Designing a minibinder against a VapC family toxin

The target is a type II toxin-antitoxin system VapC family toxin from Methylococcaceae.

Target sequence: MNLLLDTHILLWTLAKPKQLPKKAAEAIYLADTVFFSPVNLWEIGIKSTIWPEFGIKRIEDIHAGALKSNLQELVITASDTMLATQLAMIHRDPFDRLLIAQSHNKQYQLVTVDDKIAQYQLPYIMSV

Starting binder sequence: MSLRTRIRNNLDRPPLFYRYVVAHDPAIAEIISPEAVEELVEELNAAVERMDDEELERFERAFTRAVLAKLDELERQ

Folding the sequences together gives this model.
């Protein structure tokens, strides 16, 4: 099973592991490959003022931490961006819509705590 | 993906499991250092390279059981 982490799961995994749900910790251990997206880093950079509790000084440190933890980058494709525009407007956040599209195109499990993402009720969404 | 590759990927993520364990039980960091975990990972990866398919299956099953049991224990705290 291959995982793609949403931005909160990624940040908890790397910086606040006590807050990481057990189901997510279990899935990360059992996974064949755990991916992060450039979308995660973009969201963190854009919304950096809303993430102060994570103690993030530079997005480069998050990227380096992900690689040191043997997470792999999942590149964004044109197909991902086009699919993101076609999703039902249940969730309006463009970062999350791109993550959903990437998970769909690769058939990876998107690990998320976001109830709005779960409302899509798609087989590749793992609500934790 | 082969069983050996999957095991190696999981072993190369032990810093995540260690950090999760320490976050729930900080005293462990005084007993087992991050450096000791890295050394153990290197030794386990070397051992995995030498295992045959039956040994790999037994190792994966036993190691996974131990990890999942630890996650359950930490949740109860």
């Amino acid at each position: 099973m291959n995982l793609l982490l949403d931005t909160h799961i990624l940040l908890w995994t790397l910086a606040k592991p006590k807050q990481l749900p057990k189901k997510a910790a279990e899935a990360i251990y059992l996974a064949d490959t755990v991916f992060f997206s450039p979308v995660n880093l973009w969201e963190i950079g854009i919304k950096s003022t809303i993430w102060p509790e994570f103690g993030i000084k530079r997005i480069e440190d998050i990227h380096a931490g992900a690689l040191k933890s043997n997470l792999q980058e999942l590149v964004i494709t044109a197909s991902d961006t086009m699919l993101a525009t076609q999703l039902a407007m249940i969730h309006r956040d463009p970062f999350d819509r791109l993550l959903i599209a990437q998970s769909h195109n690769k058939q990876y499990q998107l690990v998320t705590v976001d109830d709005k993402i779960a409302q899509y009720q798609l087989p590749y969404i793992m609500s934790v | 993906m082969s069983l050996r590759t999957r095991i190696r990927n999981n072993l190369d993520r032990p810093p995540l499991f260690y950090r999760y364990v320490v976050a729930h039980d900080p005293a462990i960091a005084e007993i087992i250092s991050p450096e000791a975990v890295e050394e153990l990972v290197e030794e386990l990866n070397a051992a995995v390279e030498r295992m045959d398919d039956e040994e790999l299956e037994r190792f994966e099953r036993a190691f996974t059981r131990a990890v999942l049991a630890k996650l359950d224990e930490l949740e109860r705290q």

Every structure and every effect on binding described here is a computed prediction, not a measurement.

Problem: In the starting binder, His24 touches the target's Lys18 and Thr64 touches its Leu30. Do His24Glu and Thr64Lys compromise binding?

Solution: Yes, severely, according to the prediction. The variant has no reliable placement on the target, and the starting design remains the current lead. A charged lysine may suit the greasy target Leu30 poorly, though either change could be responsible.

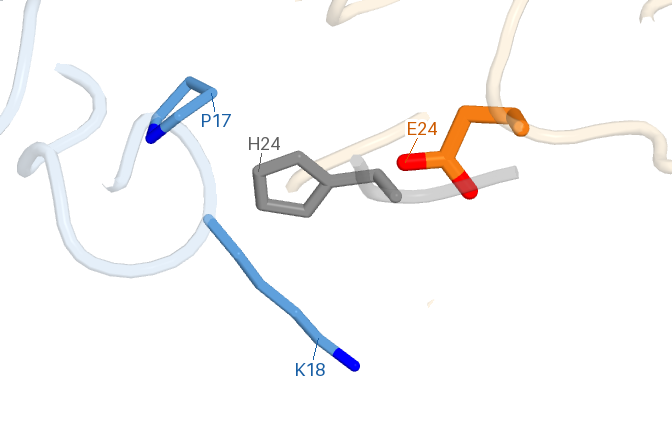
His24Glu overlaid on the earlier pose near target Pro17 and Lys18, with the old side chain gray, the new one orange and target residues blue. Here and below, any dashes link polar atoms that lie close in one sampled model; the text counts only contacts that most of the models share.

Problem: Binder Arg13 hydrogen-bonds to the target's Ala31 backbone and contacts its Val34, while binder Leu71 rests against target Lys22, Ala25 and Glu26. Would the binder bind better or worse after Arg13Phe and Leu71Thr?

Solution: Much worse, apparently, with no dependable complex predicted. Phenylalanine's side chain cannot donate a hydrogen bond and threonine offers less nonpolar surface than leucine, so both contacts may suffer.

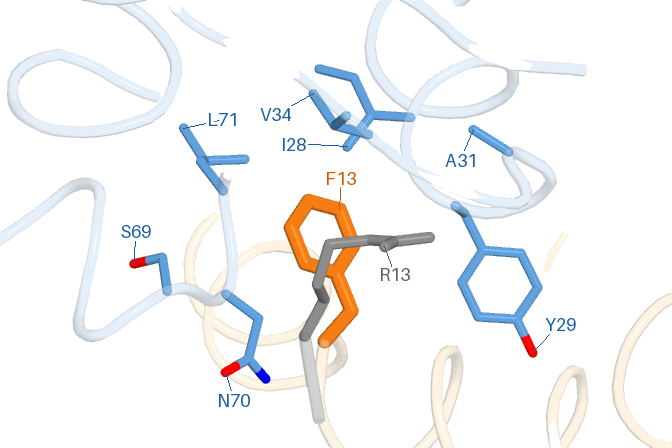
Arg13Phe beside target Ala31, Val34 and Asn70.

Problem: Binder Tyr20 lies against target Leu20 and Ala25, and binder Leu71 also touches that Ala25. Do Tyr20His and Leu71Glu make this a weaker binder?

Solution: Yes, far weaker in the model, which cannot place it with confidence. The changes probably leave a nonpolar patch poorly covered, and the glutamate would bring a negative charge near target Glu26.

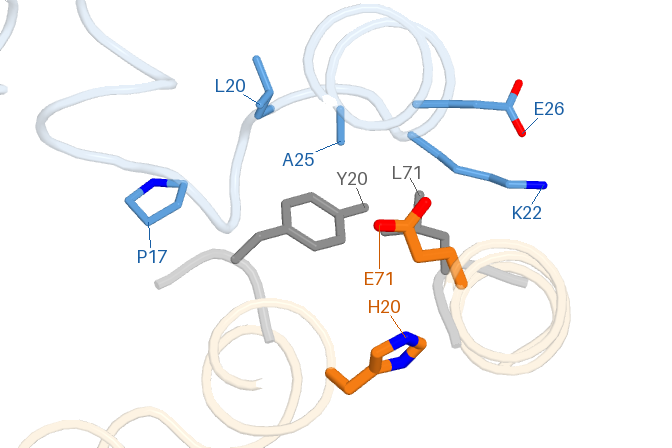
Tyr20His and Leu71Glu overlaid on the earlier pose near target Leu20, Ala25 and Glu26.

Problem: Binder Asn9 hydrogen-bonds to the target's Asp32 backbone, and binder His24 meets target Lys18. Does the variant with Asn9Arg and His24Glu enhance binding?

Solution: No, predicted binding falls sharply and no clear arrangement emerges. Each new charge is opposite to that of its target neighbor, so charge matching alone seems insufficient. His24Glu is shared with the first round, making it a suspect, though it is not tested alone.

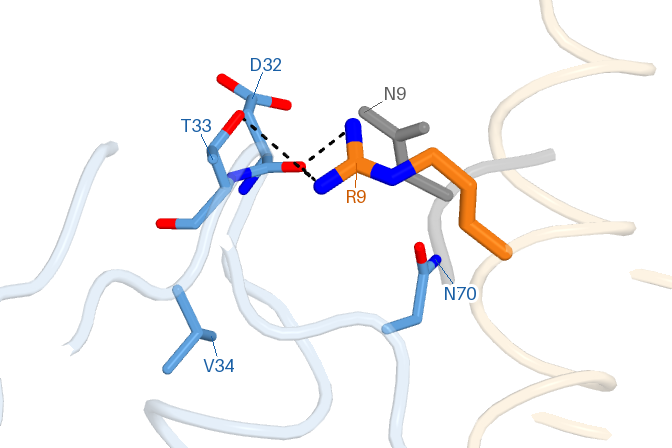
Asn9Arg beside target Asp32, Thr33 and Val34.

Problem: Binder Asn10 only grazes target Tyr29 and Ala31, while binder Val67 contacts that Tyr29. Hypothetically, would Asn10Met and Val67Ile make binding worse or better?

Solution: Much better, by prediction, and this variant becomes the current lead. Both new side chains settle against target Leu30, and binder Arg13 trades its bond to the target's Ala31 backbone for one to Asn70. Burying Leu30 between two nonpolar groups plausibly explains the gain, which belongs to the pair.

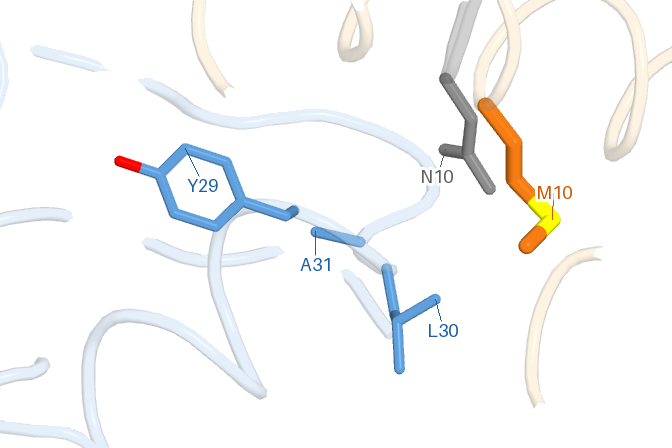
Asn10Met beside target Tyr29, Leu30 and Ala31.

Problem: Binder Ala23 touches target Pro17, and binder Leu68 touches target Glu26 and Leu30. Statement: Ala23Ser with Leu68Arg would impair recognition of the target. True?

Solution: True, recognition is predicted to decline, so the current lead stays. Ser23 adds a hydrogen bond to the target's Lys18 backbone, and Arg68 forms a salt bridge with target Glu26. Binder Arg13 switches backbone partners again. These contacts do not explain the decline.

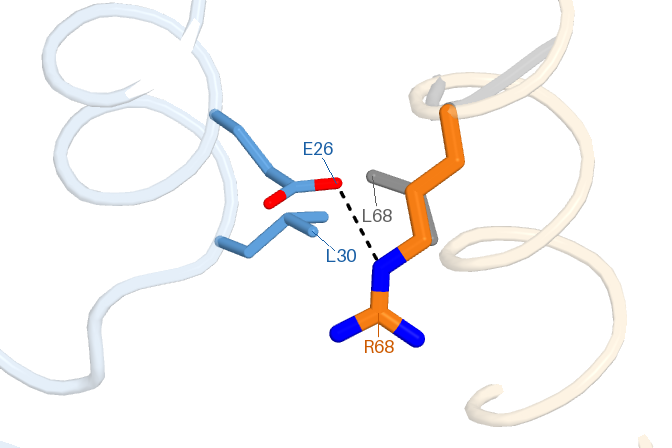
Leu68Arg beside target Glu26 and Leu30.

Problem: Binder Arg19 hydrogen-bonds to the target's Leu14 backbone, and binder Ala23 sits against target Pro17. Do Arg19Ala and Ala23Ser compromise binding relative to the current lead?

Solution: Yes, the computed loss is large. Ala19 gives up the bond and just brushes target Pro17, while Ser23 again bonds to the target's Lys18 backbone. That exchange alone is no clear explanation for so large a drop.

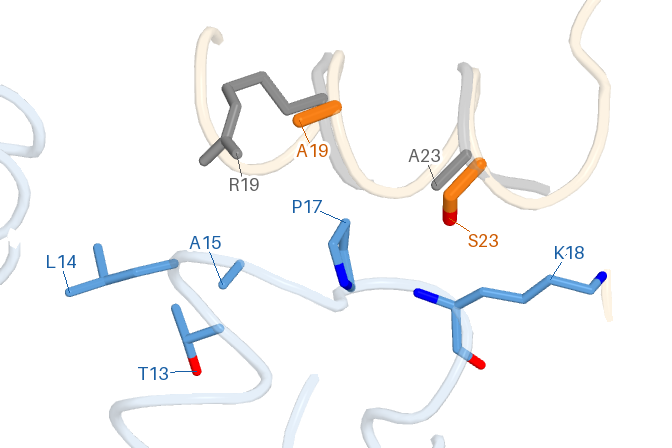
Ala23Ser and Arg19Ala near target Leu14, Pro17 and Lys18.

Problem: In the current lead, Tyr20 spans target Pro17, Leu20, Ala25 and Tyr29, and Leu71 meets target Ala25 and Glu26. Would binding be better or worse after Tyr20Glu and Leu71Asn?

Solution: Far worse, the model suggests, and it finds no convincing way to dock the variant. As in the third round, replacing both residues with more polar ones probably uncovers the nonpolar patch around target Ala25.

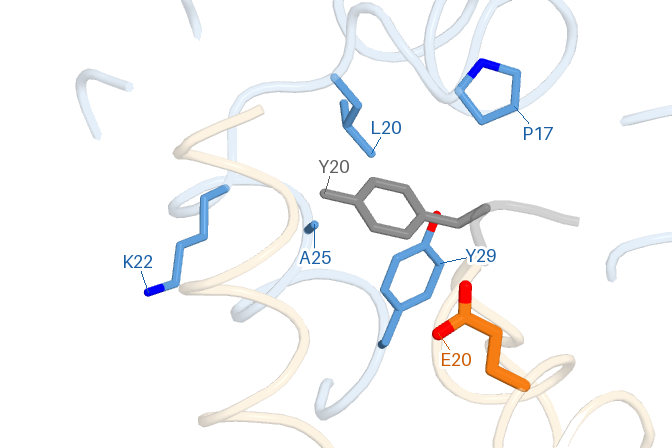
Tyr20Glu overlaid on the earlier pose among target Pro17, Leu20, Ala25 and Tyr29.

Problem: Binder Ala23 contacts target Pro17, whereas Asp52, in a binder loop, has no lasting contact with the target. Do Ala23Ser and Asp52Asn make this a weaker binder?

Solution: No, predicted binding is about unchanged, and the current lead is kept. Ser23 makes its bond to the target's Lys18 backbone, and Asn52 stays clear of the interface. Serine thus seems tolerable here, with no evident benefit from the extra bond.

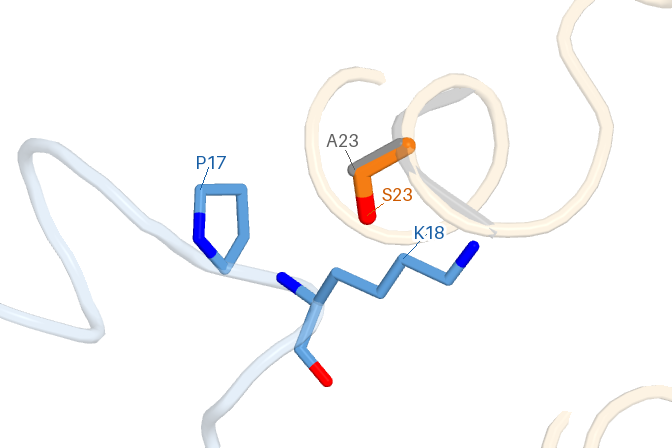
Ala23Ser beside target Pro17 and Lys18.

Problem: Pro14, in the binder's first helix, makes no consistent target contact, and binder Arg19 bonds to the target's Leu14 backbone. Does the variant with Pro14Leu and Arg19Ala enhance binding?

Solution: Yes, it is predicted to, and it becomes the current lead. The new leucine stays off the target and Ala19 only skims target Pro17. Elsewhere, binder Arg6, Asn9 and Arg13 gain bonds to the target backbone at Leu30, Asp32 and Ile28 respectively, while Arg13 lets go of target Tyr29 and Asn70. Proline disrupts helices, so removing it may steady this one, which could be why Arg19Ala fares differently here than alongside Ala23Ser.

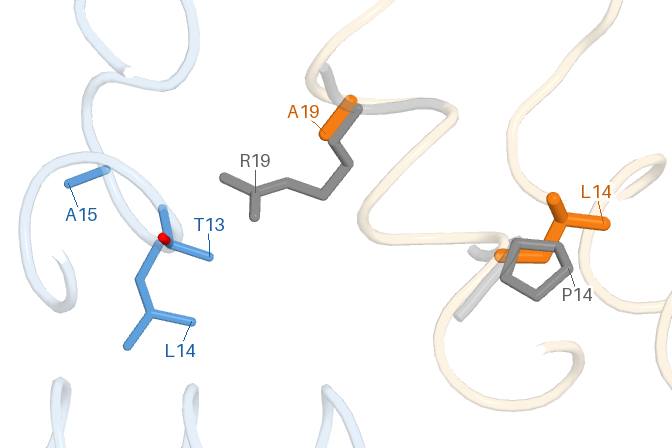
Arg19Ala and Pro14Leu with target Thr13, Leu14 and Ala15.

Problem: Binder Asp12 touches target Asn70, and binder Leu16 nestles among target Thr13, Tyr29 and Ser69. Hypothetically, would Asp12Leu and Leu16Tyr make binding worse or better?

Solution: Much worse, as computed. Leu12 still meets target Asn70. Tyr16 hydrogen-bonds to target Ser69 and, through its own backbone, to target Tyr29, but loses contact with target Thr13. The ring may be too bulky for the space leucine fills.

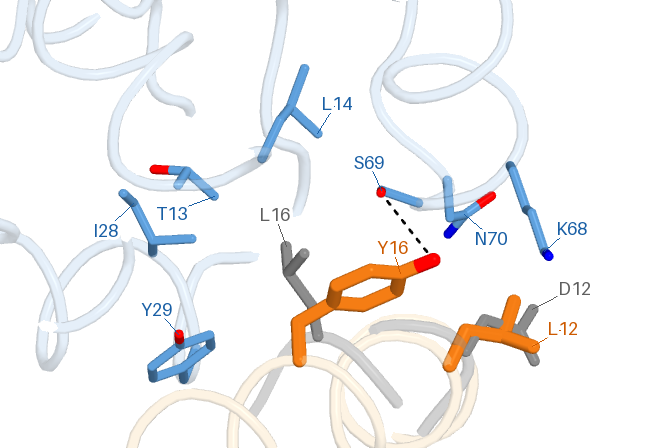
Leu16Tyr and Asp12Leu near target Thr13, Tyr29, Ser69 and Asn70.

Problem: Binder Thr64 rests on target Leu30, and binder Leu68 on target Glu26 and Leu30. Statement: Thr64Val with Leu68Arg would impair recognition. True?

Solution: Not true; recognition is predicted to improve, and this variant takes over as the current lead. Both residues keep those contacts, Arg68 adds a salt bridge to target Glu26, and binder Asp72 no longer sits close to that like-charged glutamate. Valine replaces threonine's hydroxyl with a methyl, which probably suits target Leu30. Leu68Arg also appears in the sixth round's setback, so its value may depend on the surrounding sequence.

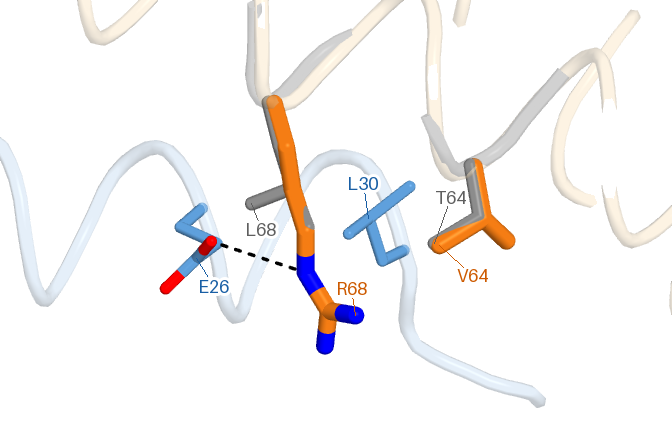
Leu68Arg and Thr64Val beside target Glu26 and Leu30.

Problem: Binder Met10 covers target Leu30, and binder Tyr20 contacts target Pro17, Leu20, Ala25 and Tyr29. Do Met10Val and Tyr20Glu compromise binding?

Solution: Yes, heavily in the prediction, which yields no trustworthy complex. Valine may be too short to reach target Leu30, and glutamate again puts a charge where an aromatic ring meets a largely nonpolar surface.

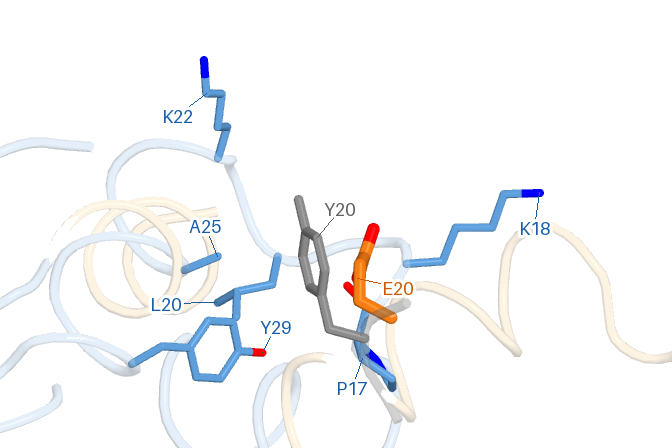
Tyr20Glu overlaid on the earlier pose near target Pro17, Leu20, Ala25 and Tyr29.

Problem: Binder Arg13 bonds to the target backbone at Ile28 and Ala31 and touches target Val34, while binder Ile67 adjoins target Leu30. Would binding be better or worse after Arg13Leu and Ile67Met?

Solution: Far worse, apparently; the modelled placement becomes uncertain. Like phenylalanine earlier, leucine cannot make arginine's side-chain hydrogen bonds, a likely cause, although Ile67Met may contribute.

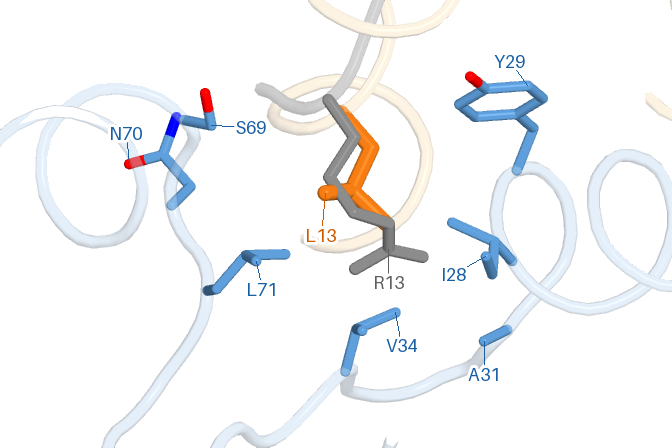
Arg13Leu beside target Ile28, Ala31 and Val34.

Problem: Binder Met10 lies on target Leu30, and binder Ala23 now meets target Pro17 and Lys18. Do Met10Gln and Ala23Val make this a weaker binder?

Solution: Yes, it is expected to be much weaker. Both keep their neighbors, and Gln10 gains a bond to the target's Leu30 backbone while binder Arg6 loses its own. A polar amide may cover leucine poorly, and branched valine may crowd its site or strain the helix.

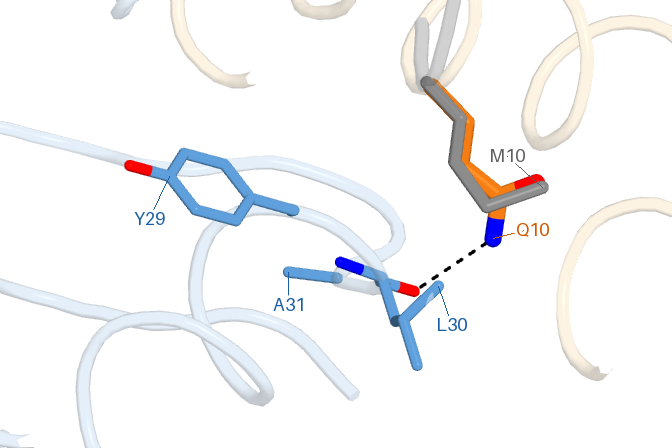
Met10Gln beside target Tyr29, Leu30 and Ala31.

Problem: Binder Arg6 forms a salt bridge with target Asp32 and bonds to the target's Leu30 backbone. Binder Arg68 touches target Leu30 and pairs with target Glu26. Does the variant with Arg6Tyr and Arg68Asn enhance binding?

Solution: No, computed binding drops steeply. Tyr6 retains the backbone bond and touches target Ala31 and Asp32, but Asn68 hardly reaches the target. Losing both salt bridges, along with some cover over target Leu30, is the likely cost.

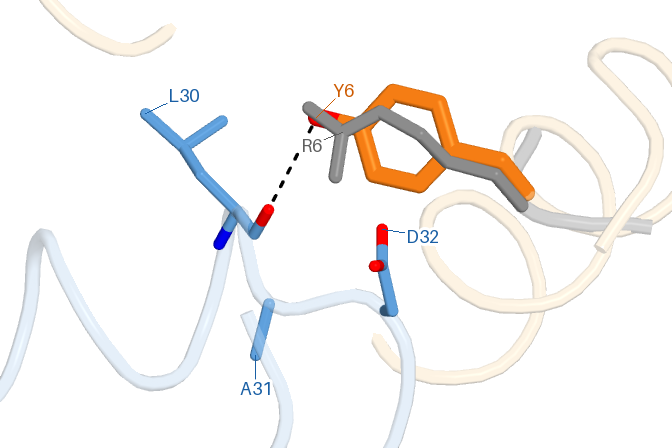
Arg6Tyr beside target Leu30, Ala31 and Asp32.

Problem: Binder Leu16 contacts target Thr13, Tyr29 and Ser69, and binder Ala19 lightly touches target Pro17. Hypothetically, would Leu16Tyr and Ala19Gly make binding worse or better?

Solution: Much worse, by prediction. Tyr16 bonds to the target's Lys68 backbone but leaves target Thr13 and Tyr29, and binder Asp12 loses target Asn70. Gly19 remains marginal to the interface. Tyrosine again seems a poor fit, and glycine may loosen the helix.

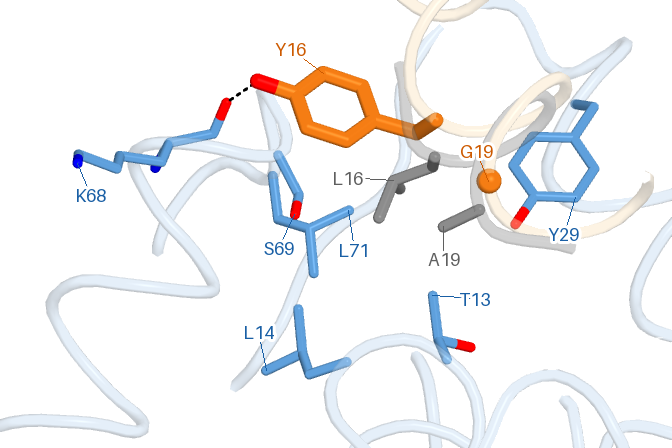
Leu16Tyr and Ala19Gly with target Thr13, Tyr29, Lys68 and Ser69.

The best design overall comes from the twelfth round and carries Asn10Met, Pro14Leu, Arg19Ala, Thr64Val, Ile in place of Val67, and Leu68Arg. Its interface is modelled with confidence, and its predicted binding is far better than that of the start.

Final binder sequence: MSLRTRIRNMLDRLPLFYAYVVAHDPAIAEIISPEAVEELVEELNAAVERMDDEELERFERAFVRAIRAKLDELERQ

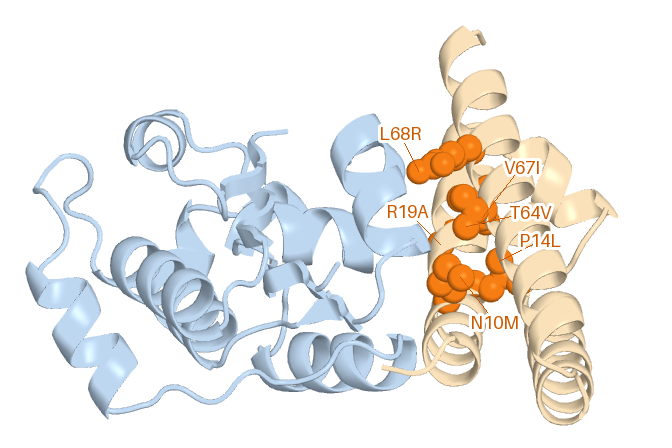
The final complex, with the target pale blue, the binder pale orange and side chains that differ from the start as orange spheres.

Because the changes come in pairs, lessons about single positions are inferences. The predictions favor surrounding target Leu30 with nonpolar binder side chains: Met10, Val64 and Ile67. They also favor aromatic Tyr20 and nonpolar Leu71 on the patch around target Ala25, and Leu16 against target Thr13, Tyr29 and Ser69.

At the polar edges, the favored binder keeps Arg13 for the target backbone, Arg6 for target Asp32 and Arg68 for target Glu26, with Asp72 and Glu75, both untested, pairing with target Lys22. It also has a small residue at position 23 and no proline at 14.

The predictions argue against putting polar or shorter replacements at binder positions 10, 20 and 71, nonpolar ones at 13, tyrosine at 16 or glutamate at 24. They favor preserving a close nonpolar fit over trading it for an extra hydrogen bond.